Designing a small helical binder for a Neisseria transport ATPase

Let us begin with an arginine, which offered its positive charge from a loop just ahead of a pair of valines. It belonged to our target, the ATPase component of an ABC-type molybdate transport system from Neisseria.

Here was the target: MYLASIVHDEDSSTAQKILDGCIGRLKTQGVCVQRLNNAVYVQEDGRTDKCVVSLDGLHTYLIFQDLGTESQSCRLNPAALAEAATVLHEVRSNRPDLVIINRFGVVEARGEGLVQEFADLFSDGLPVLTLLNRKYLQQWQEFTGGMAEILPAEEADVNNWLRRIGVTAGGCGKHCVNR

And here was the starting binder, 67 residues long: SNARYERSKELQTKLDDLTDRILELMFELKDRRKAGIEDEITRRARAELERTIAKFYATLPAWRATQ

Here is the predicted structure of the unmutated complex.
Amino acid sequence: MYLASIVHDEDSSTAQKILDGCIGRLKTQGVCVQRLNNAVYVQEDGRTDKCVVSLDGLHTYLIFQDLGTESQSCRLNPAALAEAATVLHEVRSNRPDLVIINRFGVVEARGEGLVQEFADLFSDGLPVLTLLNRKYLQQWQEFTGGMAEILPAEEADVNNWLRRIGVTAGGCGKHCVNR
Amino acid sequence: SNARYERSKELQTKLDDLTDRILELMFELKDRRKAGIEDEITRRARAELERTIAKFYATLPAWRATQ
Repeated sequence: MYLASIVHDEDSSTAQKILDGCIGRLKTQGVCVQRLNNAVYVQEDGRTDKCVVSLDGLHTYLIFQDLGTESQSCRLNPAALAEAATVLHEVRSNRPDLVIINRFGVVEARGEGLVQEFADLFSDGLPVLTLLNRKYLQQWQEFTGGMAEILPAEEADVNNWLRRIGVTAGGCGKHCVNR
Repeated sequence: SNARYERSKELQTKLDDLTDRILELMFELKDRRKAGIEDEITRRARAELERTIAKFYATLPAWRATQ
């Protein structure tokens, strides 16, 4: 199956290290990997509470909005999620050998966020790998119709999946426009 | 340096996990407010949200120092 998740618990550090290591090795082997990462940063003033997600490492989108200094609440920004989806459209056009979407998280588990982009990439036959908190395993299975691989956070299992789907240098390689 | 880079990635992962948990709790509390549910589960979720936000802001200066 061309869609897989690496399952983790509340601490994603082991899964993230495995994912980062695999990406690094694939890139040194000439495999075209396109990655979307979440990033968190604080605005210059240091007192504004903002959370921002970067979906391609080149663009930064504001997912949360600071509601002011008197509020502990953040507001989800659907317009920013829609803008991030245009980045995934560009990824599809480049026909990479592997697409990394950083997480299938609570927004996706509720049927929003990047669920359409997950579906579109899979329908295009592009291999997709993501991180999955175990608590969303049911929503992941419902979303994928049971058609996706569920991988433990183990390097050997992830590498075996990559080999089974032909994501290796010179094997299933496509022309990659890395910038 | 490599140590600074590895520390930055470690802190980023922690902030990402905290962000996910904050989102989860915000959605749960939003759903409970809409349903009019104010029980012990709602109170515990609110308290956890406050603690998780505090952990996020306690972590942020260390992450900033690696940038």

Every structure and effect I describe was computed, and none was confirmed by experiment.

The binder's first helix made most of the initial contacts. Its Asp17 and Asp20 paired with that arginine, target Arg103, while its Leu23, Glu24 and Phe27 gathered around target Val106. From the second helix, Phe56 reached target Val40. Each step altered the best design so far, which I will call the parent.

The first step modeled glutamate in place of the binder's Asp20, and it appeared to enhance binding. The aspartate had formed a salt bridge with target Arg103. Glutamate gave up the bridge but still lay against the arginine, and it reached target Gly105 and Val106, hydrogen bonding to the valine's backbone. The extra carbon probably allowed a closer fit. This design became the parent.

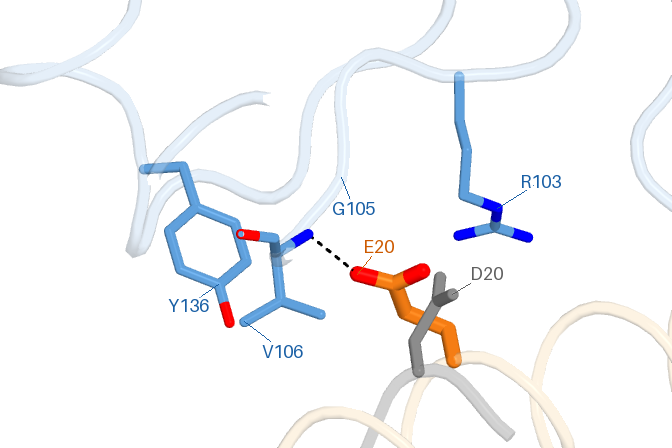
Glutamate (orange) in place of binder Asp20 (gray), with target Arg103, Gly105 and Val106 in blue. In every panel, a dashed line is a polar contact in that particular model; the discussion ignores those that don't recur across predictions.

Computationally, the binder carrying histidine in place of Tyr57, on the second helix, bound favorably compared with the parent. Tyrosine had only grazed target Val42, and histidine brushed Gln43 and Glu44 as well. Such faint contacts hardly explained the gain, but the change was carried forward.

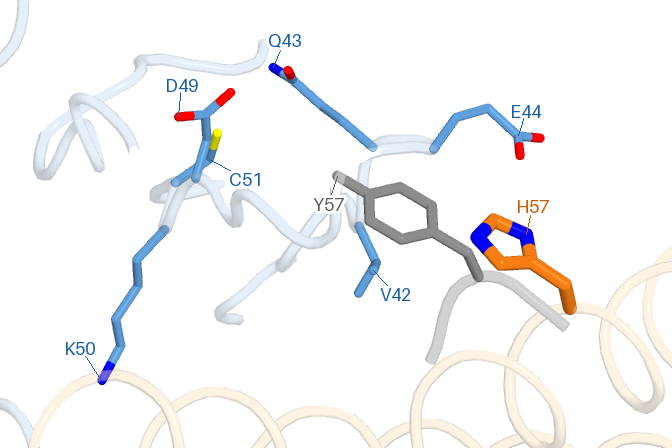
Histidine in place of Tyr57, near target Val42, Gln43 and Glu44.

Lysine in place of Glu24, on the first helix, hurt predicted binding badly. The glutamate had made a salt bridge with target Lys135 and a hydrogen bond with Tyr136. With lysine, the binder could not be placed reliably, so I can only infer that repulsion from Lys135 outweighed any attraction to nearby target Glu10. Glutamate stayed.

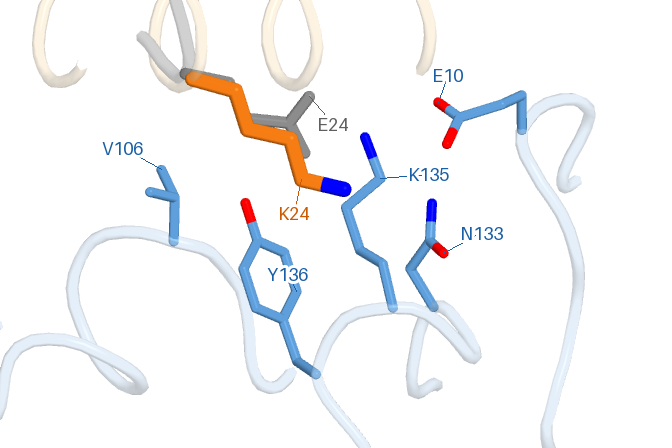
Lysine in place of Glu24, laid onto the parent's pose, with target Glu10, Lys135 and Tyr136.

When leucine was introduced in place of Met26, predicted binding stayed about the same. Methionine had skimmed target Gly46, Thr48 and Asp66, and leucine sat just as loosely by Thr48, Asp66 and Gln72. Binder Glu24 also lost its packing against target Lys135. Trading one greasy side chain for another apparently offered this polar patch nothing, and the parent stood.

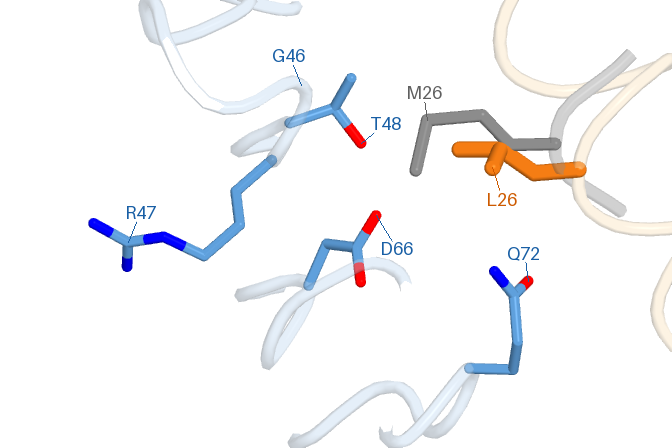
Leucine in place of Met26, near target Gly46, Thr48, Asp66 and Gln72.

The computed affinity with leucine in place of Arg33, late in the first helix, trailed that of the parent. Neither side chain held a steady contact with the target, so the interface gave no explanation. Perhaps leucine was less comfortable facing water. The change was dropped.

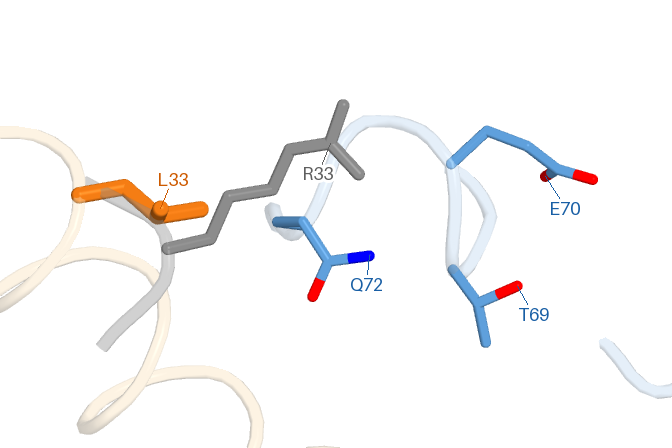
Leucine in place of Arg33, with target Thr69, Glu70 and Gln72.

The next step modeled valine in place of Leu23 together with alanine in place of Asp31, and the pair appeared to impair binding severely. Valine settled against target Val106, which leucine had only brushed, but alanine could not keep the aspartate's salt bridge with target Arg110. The binder shifted, its Lys9 and Thr13 gaining contact with target Asp20 and Gln16 while its Glu20 stopped packing against Val106. I suspect the lost bridge, although neither change was tested alone. Both were discarded.

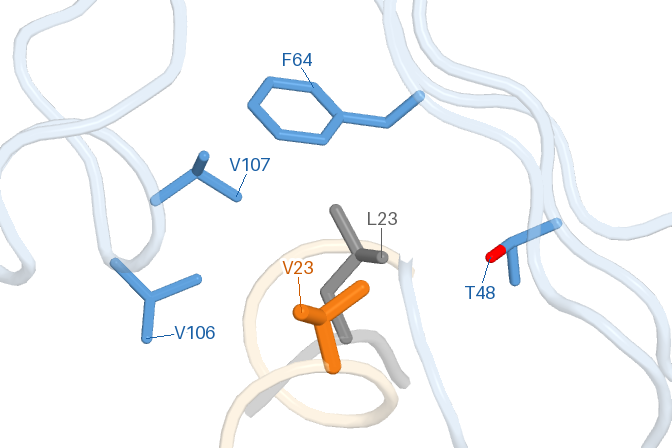
Valine in place of Leu23, with target Thr48, Phe64, Val106 and Val107.

Computationally, the binder carrying arginine in place of Lys30 bound unfavorably compared with the parent. Lysine had lightly touched target Ser71, whereas arginine ended up close to target Arg110, and binder Glu20 again lost its packing against target Val106. Repulsion between the arginines was a plausible cause, and lysine was retained.

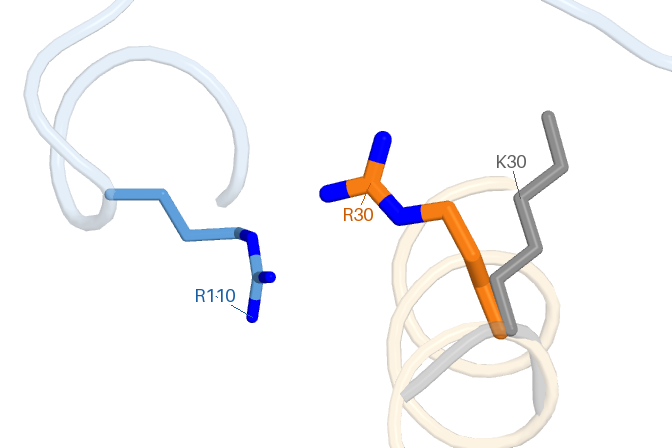
Arginine in place of Lys30, with the parent laid onto the new pose beside target Arg110.

Asparagine in place of Met26 helped predicted binding. Where methionine had made only glancing contact, the amide hydrogen bonded to target Asp66 and to the backbone of Gly46. Elsewhere, binder Thr19 met target Val42, and binder Lys30 bonded to the backbone of target Gly68. Recall that leucine had made no difference here, so the patch seemed to reward a polar partner. This became the new parent.

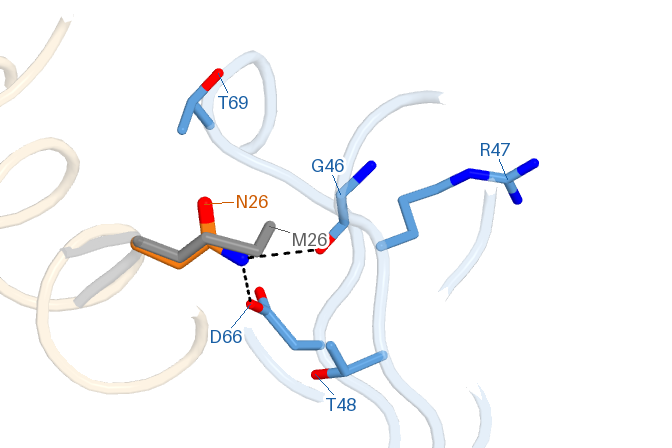
Asparagine in place of Met26, with target Gly46, Thr48 and Asp66.

When isoleucine went in place of Leu23, modeled binding hardly moved. Leucine by now rested on target Thr48, and isoleucine added Lys50, Val106 and Val107. Notice that touching more of the target brought no evident benefit. Leucine stayed.

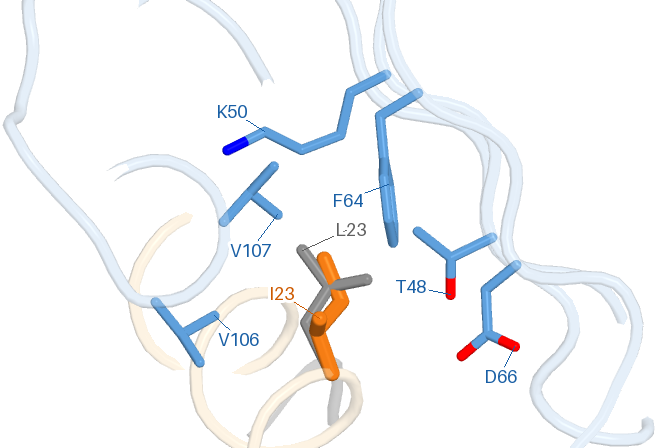
Isoleucine in place of Leu23, among target Thr48, Lys50, Val106 and Val107.

The predicted affinity with asparagine in place of Arg33 roughly equaled the parent's. In this parent, the arginine had a salt bridge with target Glu70 and a hydrogen bond to the backbone of Thr69. Asparagine lost both, and binder Phe27 and Lys30 let go of target Cys74 and Gly68, respectively. Those contacts apparently counted for little, but the change was not adopted.

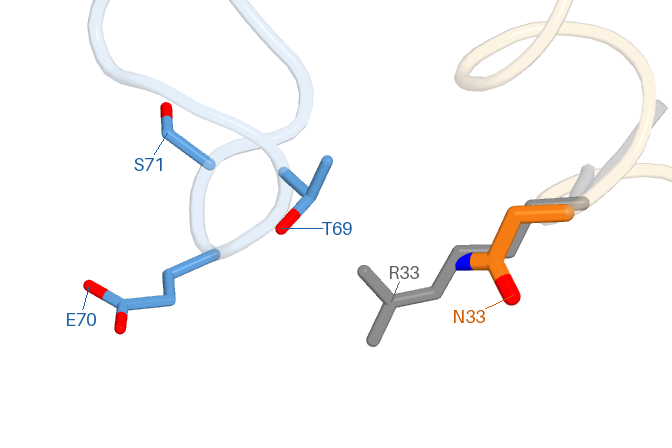
Asparagine in place of Arg33, with target Thr69, Glu70 and Ser71.

Tyrosine in place of Arg33 was modeled next, and it appeared to impair binding. It too lost hold of target Thr69 and Glu70, while binder Leu23 gained contact with target Val106. Since asparagine had shed the arginine's contacts harmlessly, their loss was an unlikely cause. Taken with the leucine result, this suggested a position that disliked large hydrophobic groups. Arginine remained.

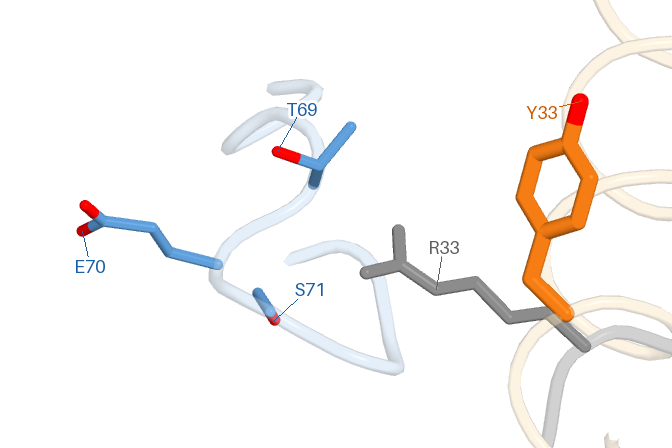
Tyrosine in place of Arg33, with target Thr69, Glu70 and Ser71.

Computationally, the binder carrying asparagine in place of Glu24 and tyrosine in place of Phe27 bound less well than the parent. Asparagine kept the hydrogen bond to target Tyr136 but lost the bridge to Lys135. Tyrosine stayed on target Val106 and Arg110, trading Phe64 and Cys74 for a hydrogen bond to Glu112. Binder Asn26 and Lys30 also lost their bonds to target Asp66 and Gly68. A need for negative charge at position 24 would fit both this and the lysine result, though the tyrosine could have shared the blame. Neither was kept.

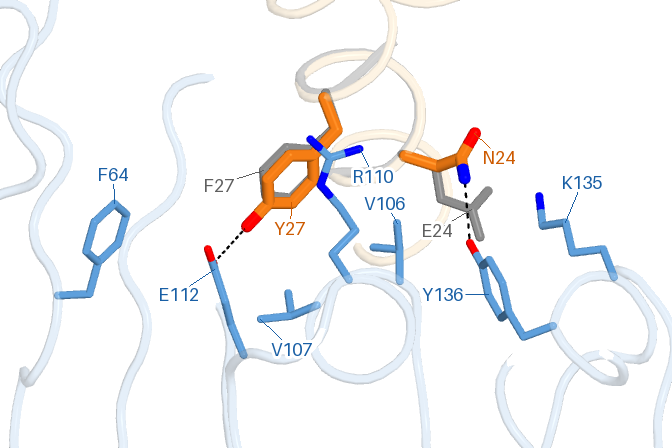
Asparagine in place of Glu24 and tyrosine in place of Phe27, with target Val106, Arg110, Glu112, Lys135 and Tyr136.

Histidine in place of Thr13, earlier in the first helix, was neutral for predicted binding. Threonine had leaned on target Ser13, whereas histidine lay against target Gln16 and hydrogen bonded to target Asp20. Binder Lys30 also stopped packing against target Gly68. Gains and losses may have canceled, and the parent stood.

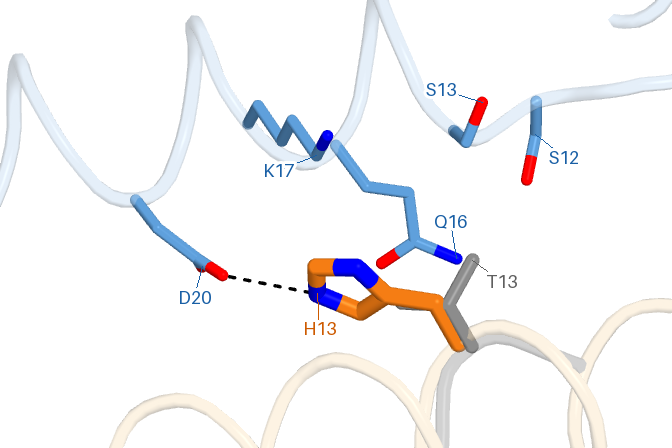
Histidine in place of Thr13, with target Ser13, Gln16 and Asp20.

When threonine was introduced in place of Phe56, predicted binding weakened sharply. In this parent the ring covered target Val42, on a strand, and the small threonine found no lasting contact. Binder Thr19, Leu23 and Glu24 also lost packing against target Val42, Thr48 and Lys135, respectively. The ring may therefore have helped seat both helices, and it was retained.

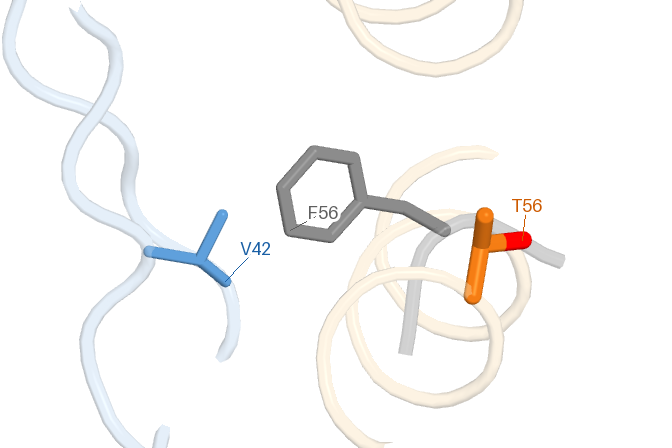
Threonine in place of Phe56, with target Val42.

The computed affinity with valine in place of both Ile22 and Ile53, one on each helix, exceeded that of the parent. Val22 kept the contact with target Val42, while Val53 added target Val42 and Glu44 to the existing Gly46. Binder His57 now bonded to the backbone of Val42, and binder Leu23 reached target Val40, although some contacts with target Lys135, Asp66 and Phe64 were lost. Smaller side chains may have let the helices settle nearer the strand, but neither change could be credited alone. Both were kept.

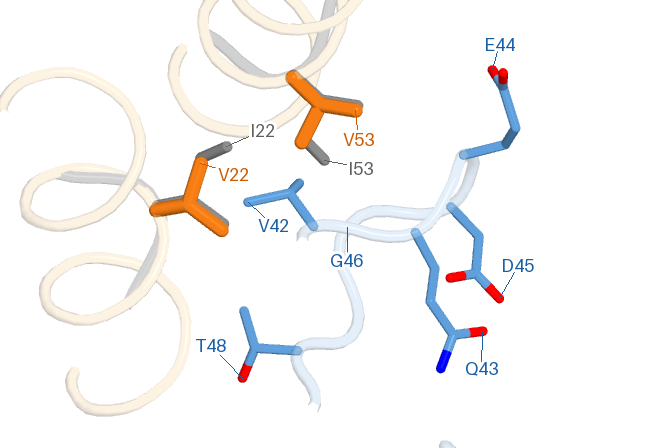
Valine in place of Ile22 and of Ile53, with target Val42, Glu44 and Gly46.

That design was the best overall. It carried Glu20, Val22, Asn26, Val53 and His57, and was predicted to bind far better than the start, with a confidently modeled interface.

Its sequence was: SNARYERSKELQTKLDDLTERVLELNFELKDRRKAGIEDEITRRARAELERTVAKFHATLPAWRATQ

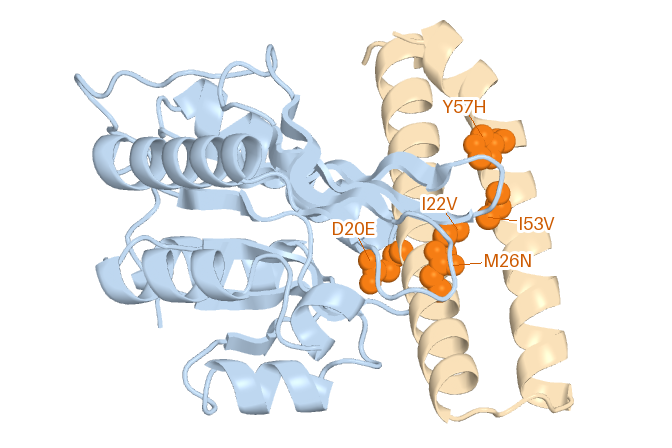
The final complex, with the target pale blue, the binder pale orange and the side chains that differ from the start as orange spheres.

So what did this target want from a binder? Along the first helix, the predictions favored acidic side chains: glutamate at 20, long enough to reach the backbone of target Val106, glutamate at 24 for target Lys135 and Tyr136, and probably aspartate at 31 for target Arg110. Binder Asp17 paired with target Arg103, though it was never varied. Among these, they favored leucine or isoleucine at 23 and a small hydrogen bonding side chain at 26, with Phe27 covering target Val106 and Val107.

Around target Val42, they favored a large hydrophobic ring at binder position 56, histidine at 57, and valines at 22 and 53 taken together. They argued against a positive charge at 24, arginine at 30, large hydrophobic groups at 33, shrinking 23 and 31 at once, and a small polar side chain at 56.